Changing a minibinder against ribosome-binding factor A

Ribosome-binding factor A is a bacterial protein that helps the small ribosomal subunit mature. The site considered here was a helical stretch near the end of its chain, together with the neighbouring strands.

Target sequence: MYTRSDRIRKALIKEISDIIQRHVKDPRISGIVSVTDVEVSADYKYAKTYVSVFGTEEQKEQTLEALQDSTPYIRSEIGKRVRLRYTPEIEFIRDDSLERGSRITELIDKISRGEL

Starting minibinder, 94 residues: MSKEEKKAEIEELVEELIELFEEVVEKPDNRIARKIGKKLLDKIMKKFKFSDKERRAIERAEKALENPDNGSKKERKEVVKELFEDLMELIEKQ

Modelled complex:
Amino acid sequence: MYTRSDRIRKALIKEISDIIQRHVKDPRISGIVSVTDVEVSADYKYAKTYVSVFGTEEQKEQTLEALQDSTPYIRSEIGKRVRLRYTPEIEFIRDDSLERGSRITELIDKISRGEL
Amino acid sequence: MSKEEKKAEIEELVEELIELFEEVVEKPDNRIARKIGKKLLDKIMKKFKFSDKERRAIERAEKALENPDNGSKKERKEVVKELFEDLMELIEKQ
Repeated sequence: MYTRSDRIRKALIKEISDIIQRHVKDPRISGIVSVTDVEVSADYKYAKTYVSVFGTEEQKEQTLEALQDSTPYIRSEIGKRVRLRYTPEIEFIRDDSLERGSRITELIDKISRGEL
Repeated sequence: MSKEEKKAEIEELVEELIELFEEVVEKPDNRIARKIGKKLLDKIMKKFKFSDKERRAIERAEKALENPDNGSKKERKEVVKELFEDLMELIEKQ
């Protein structure tokens, strides 16, 4: 049995991902954006939304800026899709961990093969 | 891979590991960073040869980095740098 907090987190990950992919039309969003986690405050008034952004450093910065500018729209859409007493304020936080982990994996494999 | 190319790749590996684990220290609520970090250390210990003493030291350092009781964020980030610089030397010898 999942906690209420876990169910809300998973619902927000799913719905924010869909809103970004299908409904945010800002041209600064030039690549793939993955929502990796959502951390909801204890009072449910605030949600940190961690995103992985594919691209150059400039593309990543432009995408994050576009997402942050879109938070009023995204919050409105969340309110229609997720039944919460309060729809939390949304902050997007760039999270390079997934991309970095993939690069590290490639380096480990390359280095270990080079010794064989 | 030439010795110079191998050293450059190991240096990049260490730099990327330091960045990842500094994120783990800075943002302990980042579940993805913690999960990835643990998996990558396990992969390193499987792909490279370390003595049992070295393996235990790496495992103890990983555990300590995740515990905020082991110092300030700044202090724990310094431990991250030391761990992976030591790891670089061990991998270069292989």

The target's helical stretch presented a nonpolar face of Ile104, Leu107, Ile108 and Ile111, bordered by the charged Arg100, Asp109 and Lys110. The binder laid its first two helices against this face, and the loop between them approached the target's strands near Thr36 and Glu39.

All structures and binding effects described here were computed rather than measured. Each mutant was made from the running best, initially the starting design, and compared with it. The changed residues always belonged to the binder, and their contact partners to the target.

1. The first mutant, E4K, reversed the charge of Glu4, a residue in the binder's first helix with no steady target contact. Predicted binding was essentially unchanged. Lys4 also stayed clear of the target, which probably explained why the charge mattered so little. The starting design remained the running best.

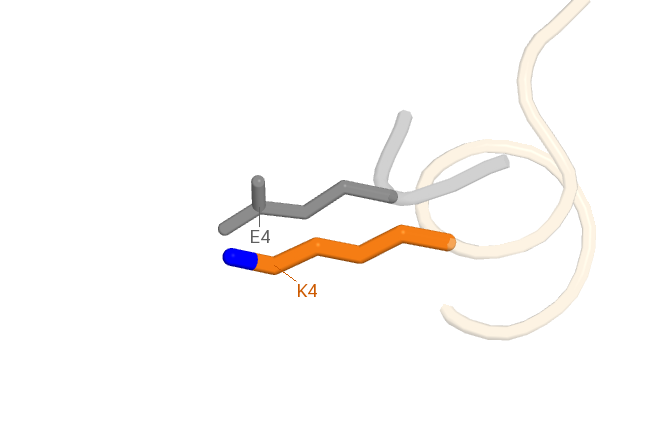
E4K, with no target residue near enough to draw; close-ups show the old side chain in gray, the new one in orange and target residues in blue. Here and below, any dashes link polar atoms that lie close in one sampled model; the description keeps to bonds found in a majority of the models.

2. I10R+L13I+Q94H altered Ile10, which touched the target's Ile111; Leu13, which lay against Ile104, Leu107, Ile108 and Ile111; and the terminal Gln94, which only grazed Glu115. The mutant ranked far lower and could not be placed reliably on the target. A charge beside the nonpolar face or a differently branched side chain at its centre could have been responsible, but the changes were not separated.

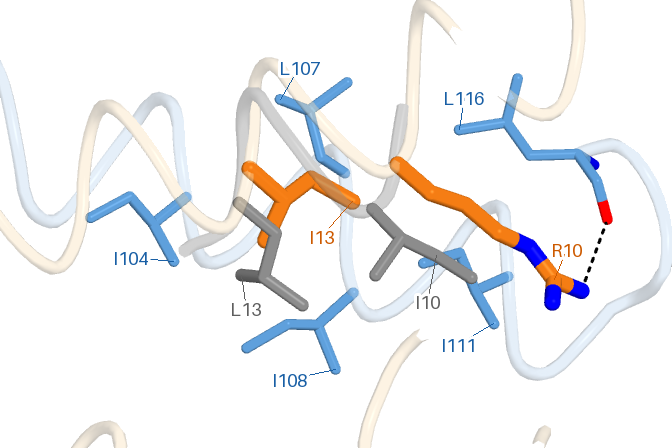
L13I and I10R near the target's Ile104, Leu107, Ile108 and Ile111.

3. L13M changed only Leu13, at the centre of that nonpolar face. The mutant was expected to bind about as well as the running best, which stayed in place. Met13 kept the contacts with Leu107, Ile108 and Ile111 but lost Ile104. A flexible nonpolar side chain of similar size was apparently an adequate substitute.

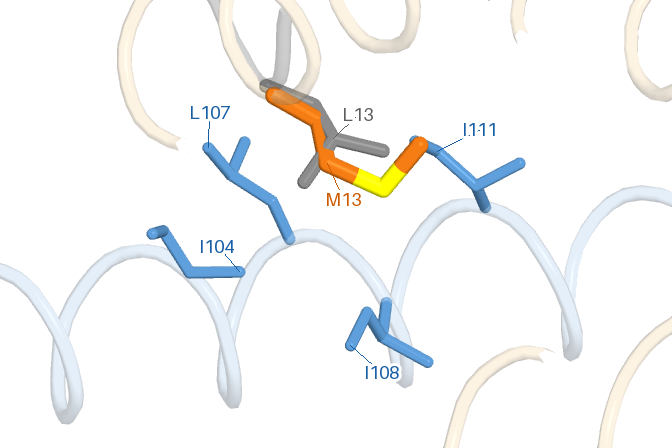
L13M among the target's Ile104, Leu107, Ile108 and Ile111.

4. In E9D+E16Q+K47R, the residues replaced were Glu9, which paired with the target's Lys110 and touched Ile111; Glu16, which paired with Arg100 and touched Ile104; and Lys47, which rested on Ile108 and Ser112. The ranking hardly moved, and the changes were not kept. Asp9 preserved the salt bridge, Gln16 hydrogen-bonded to Arg100, and Arg47 traded Ser112 for a salt bridge with Asp109. These conservative changes seemed to exchange polar contacts for others of similar worth.

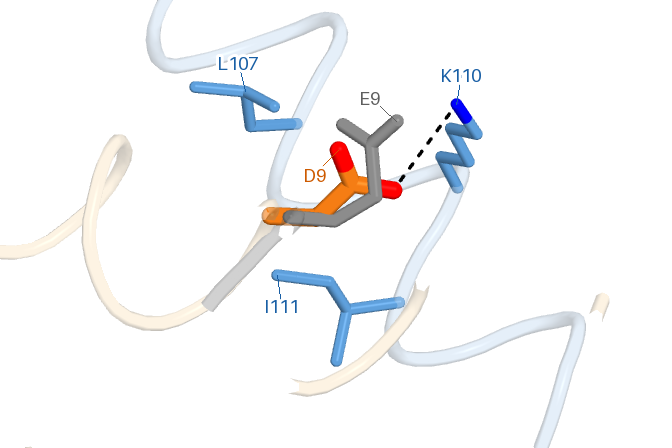
E9D beside the target's Leu107, Lys110 and Ile111.

5. L40K placed lysine in the binder's second helix, where Leu40 had touched the target's Ile104. This was predicted to impair binding severely, and no dependable bound arrangement emerged. Burying a charge against a hydrocarbon surface strips it of water without supplying a partner, a likely cause of the loss.

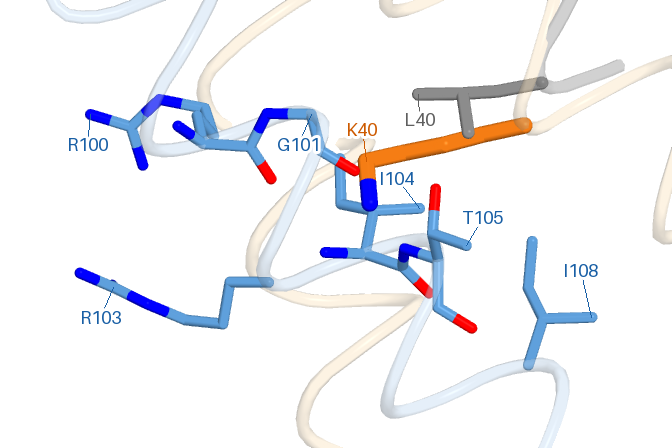
L40K laid onto the earlier design's pose, near the target's Arg100, Ile104 and Ile108.

6. L20F enlarged Leu20, which contacted the target's Ser97 and Ile104 from the first helix. The mutant ranked level with the running best and did not replace it. Phe20 kept both contacts and added Arg100, but the binder's Glu16 lost its salt bridge to that arginine and Glu19 lost contact with it. The gain and losses may have cancelled.

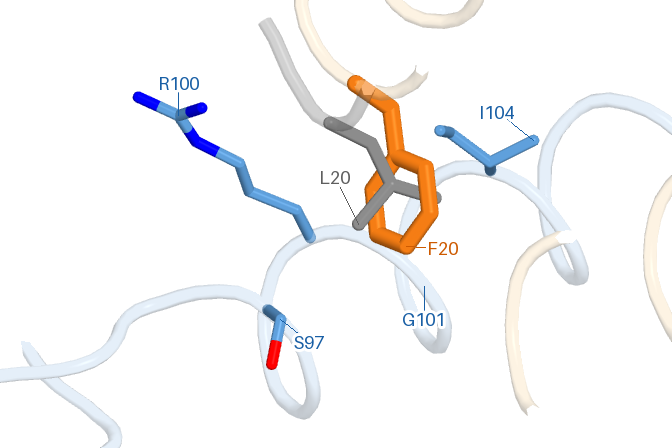
L20F beside the target's Ser97, Arg100 and Ile104.

7. E12R reversed the charge of Glu12, a first-helix residue lying against the target's Leu107. No appreciable effect on binding was predicted, and the running best stood. Arg12 still touched Leu107, suggesting that this contact relied on the hydrocarbon stem common to both side chains.

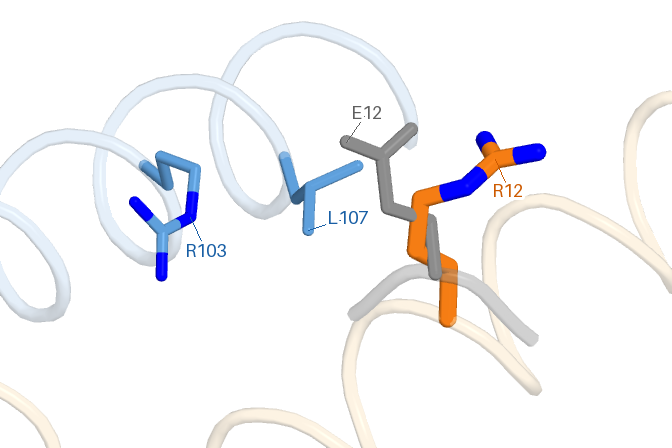
E12R near the target's Arg103 and Leu107.

8. E16A trimmed away the side chain that bridged to the target's Arg100 and leaned on Ile104. The mutant was expected to be a much weaker binder, and its position on the target was uncertain. Since glutamine had been tolerated here in mutant 4, the charge itself seemed dispensable. Alanine more probably lacked the reach to cover Ile104 and offer Arg100 a polar partner.

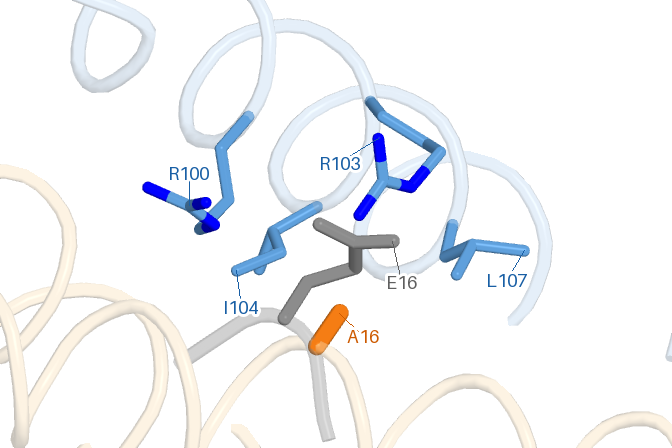
E16A near the target's Arg100, Arg103, Ile104 and Leu107.

9. D29G removed the side chain of Asp29, which sat in the binder's loop close to the target's like-charged Glu39. The change was predicted to improve binding, and the mutant became the running best. Gly29 only brushed Asp37, Glu39 and Tyr50. The benefit therefore probably came from relief of charge repulsion, perhaps helped by glycine's backbone freedom.

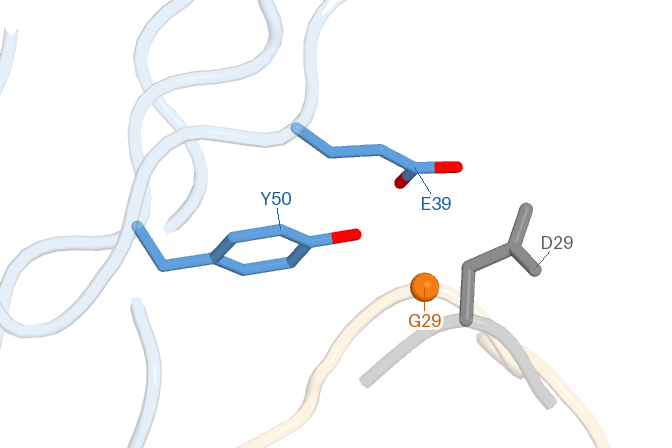
D29G beside the target's Glu39 and Tyr50.

10. L13W+K43T+Q94N replaced the central Leu13, the peripheral Gln94, and Lys43, which touched the target's Thr105 and Ile108 and paired with Asp109. Predicted binding fell sharply, leaving no trustworthy model of the complex. Tryptophan may have crowded the nonpolar face, and threonine could not supply lysine's salt bridge, but neither was tested alone.

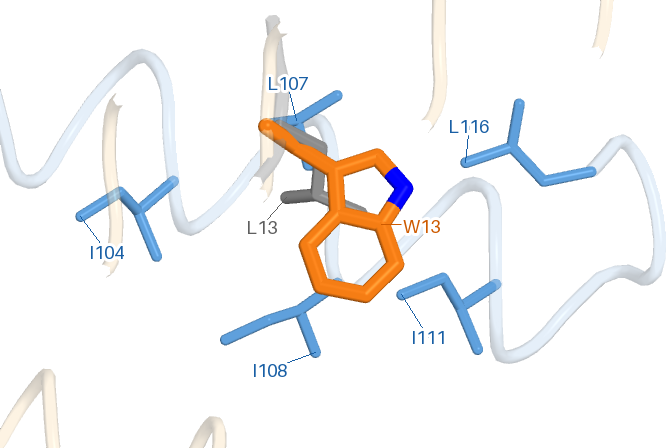
L13W among the target's Ile104, Leu107, Ile108 and Ile111.

11. I32T put a small polar residue near the start of the second helix, where Ile32 had touched the target's Thr36 and Leu98. This mutant ranked higher and took over as the running best, retaining Gly29. Thr32 hydrogen-bonded to the backbone of Thr36. Exposed backbone along a strand offers polar partners, which plausibly suited a hydroxyl better than a purely nonpolar side chain.

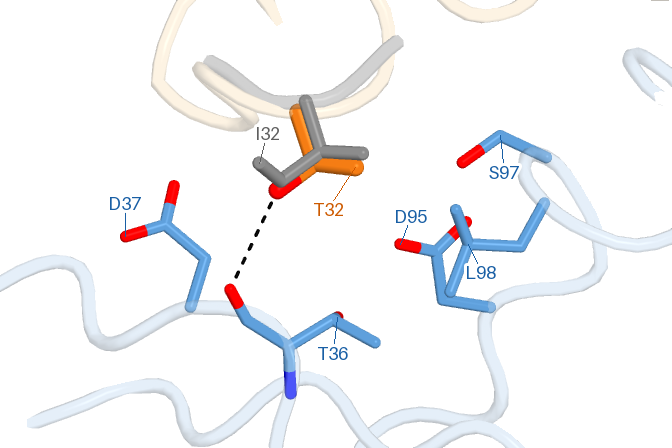
I32T near the target's Thr36, Asp37 and Leu98.

12. A33Y introduced a large ring at the binder's neighbouring Ala33, previously in only faint contact with the target's Ser97. The change was predicted to diminish binding and was dropped. Tyr33 lay against Asp95 and Ser97, and the binder's Leu20 reached Arg100, but its Arg31 lost contact with Asp37. The ring may have nudged this end of the binder away from the strand.

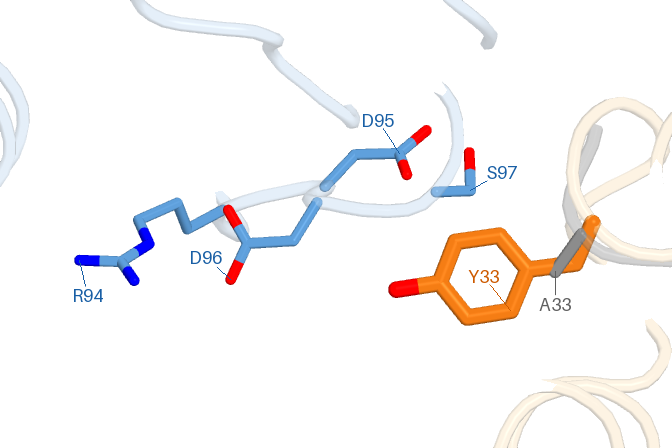
A33Y beside the target's Asp95 and Ser97.

13. L20E made Leu20 acidic, at its contact with the target's Ser97 and Ile104. A weaker binder was expected. Glu20 hydrogen-bonded to Ser97, and both it and the binder's Glu19 formed salt bridges with Arg100, yet it no longer touched Ile104. Leucine and phenylalanine had both covered that isoleucine, so the new polar contacts apparently did not repay the lost nonpolar one.

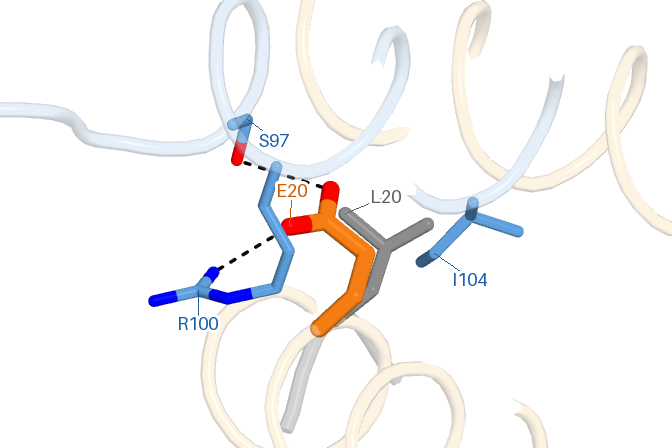
L20E near the target's Ser97, Arg100 and Ile104.

14. E9Y+L13Y+L17W put aromatic rings along the first helix, replacing Glu9 by the target's Lys110 and Ile111, Leu13 on the nonpolar face, and Leu17 against Ile104. The mutant ranked far below the running best, with no reliable placement. The combined bulk may have kept the helices apart, although no individual change could be blamed.

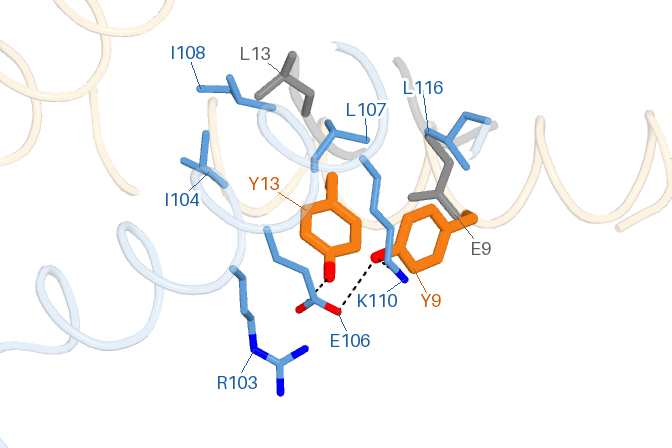
L13Y and E9Y near the target's Ile104, Leu107, Ile108 and Lys110.

15. E9L+L20F+A61M replaced Glu9, the partner of the target's Lys110 and Ile111; Leu20, beside Ser97 and Ile104; and Ala61, a third-helix residue without steady target contact. The combination was predicted to boost binding, and all three changes entered the running best. Leu9 gave up the salt bridge but kept Ile111, Phe20 added Arg100, and Met61 made no lasting contact. Elsewhere, the binder's Glu19 paired with Arg100, Thr32 touched Asp37 and Phe48 reached Ile108, while Met1 left Lys110 and Arg31 left Asp37. Better nonpolar coverage was a plausible explanation, but L20F alone had been neutral in an earlier background, and the credit could not be assigned.

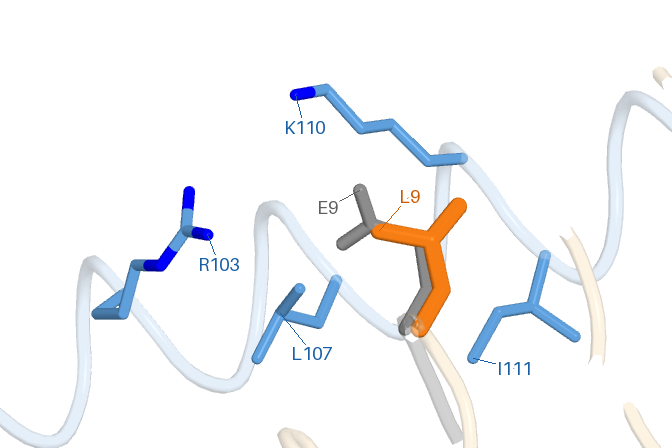
E9L near the target's Leu107, Lys110 and Ile111.

16. E12D+F20R+F48W changed Glu12, which by now paired with the target's Arg103 as well as touching Leu107; Phe20, against Ser97, Arg100 and Ile104; and the loop residue Phe48, against Ile108, Ile111 and Ser112. Binding was predicted to be greatly impaired, and the bound geometry was left in doubt. Repulsion between Arg20 and the target's Arg100 was one possible cause, crowding by Trp48 another.

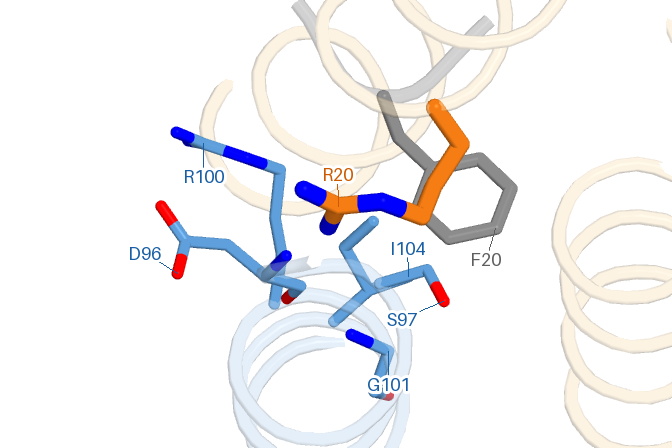
F20R laid onto the earlier design's pose, near the target's Ser97, Arg100 and Ile104.

17. K27I replaced Lys27, a loop residue that lightly touched the target's Tyr50, Ile93 and Arg94. The mutant ranked lower and was set aside. Ile27 settled against Tyr50, but the binder's Glu16 lost its salt bridge to Arg100, Phe20 lost contact with that arginine, and Thr32 lost a backbone hydrogen bond to Asp37. The local gain seemed to come at the cost of the fit elsewhere.

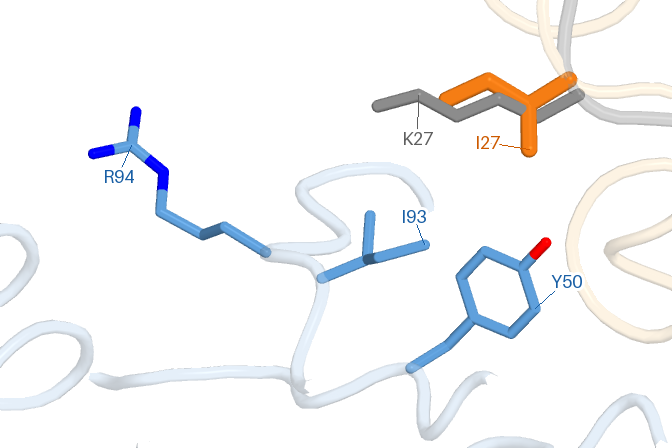
K27I beside the target's Tyr50, Ile93 and Arg94.

18. L9V shortened Leu9, which rested on the target's Ile111. Expected binding stayed about the same, so leucine was retained. Val9 touched both Lys110 and Ile111. The binder's Met1, Leu13 and Lys27 gained contacts with Lys110, Ile104 and Tyr50, respectively, while Phe48 lost Ser112. This edge position apparently accommodated either aliphatic side chain.

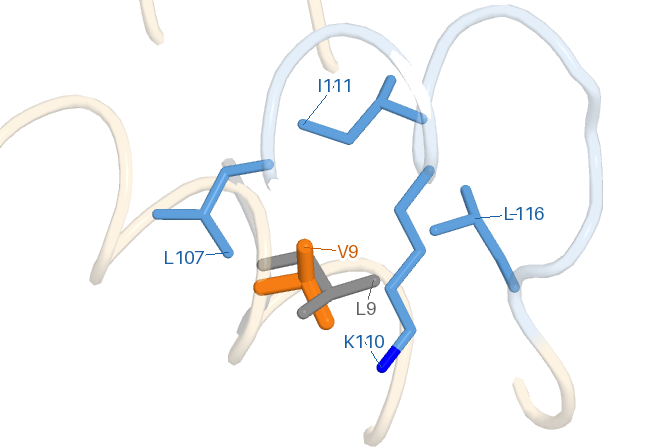
L9V near the target's Leu107, Lys110 and Ile111.

The best design overall was mutant 15, carrying E9L+L20F+D29G+I32T+A61M relative to the start. It ranked far higher than the starting design, and its interface was predicted with confidence.

Final sequence: MSKEEKKALIEELVEELIEFFEEVVEKPGNRTARKIGKKLLDKIMKKFKFSDKERRAIERMEKALENPDNGSKKERKEVVKELFEDLMELIEKQ

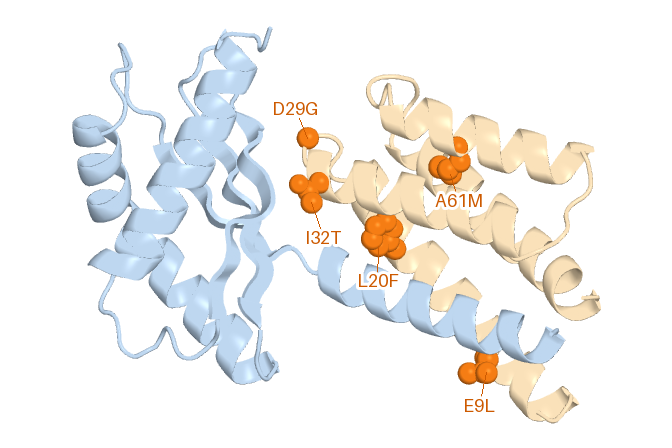
The final complex, with the target in pale blue, the binder in pale orange and side chains that differ from the start as orange spheres.

The predictions favored covering the target's Ile104, Leu107, Ile108 and Ile111 with nonpolar side chains, supplied by binder positions 9, 10, 13, 17, 20, 40, 44 and 48. Leucine or methionine served at 13, leucine or valine at 9, and leucine or phenylalanine at 20. They disfavored lysine at 40 and glutamate at 20. Large aromatics at 13 appeared only in combinations that ranked far lower, making them suspect.

Around that core, the predictions favored a long polar side chain at binder position 16, glutamate or glutamine, reaching the target's Arg100 and Ile104. The final design also paired its Glu12, Glu19 and Lys43 with the target's Arg103, Arg100 and Asp109, although extra salt bridges did not by themselves raise a ranking. Near the target's strands, the preference was for small residues: glycine at binder position 29 instead of an acid facing Glu39, and threonine at 32 to hydrogen-bond with the backbone of Thr36. Tyrosine at 33 and isoleucine at 27 were best avoided, since each made new contacts while disturbing existing ones and was predicted to weaken binding.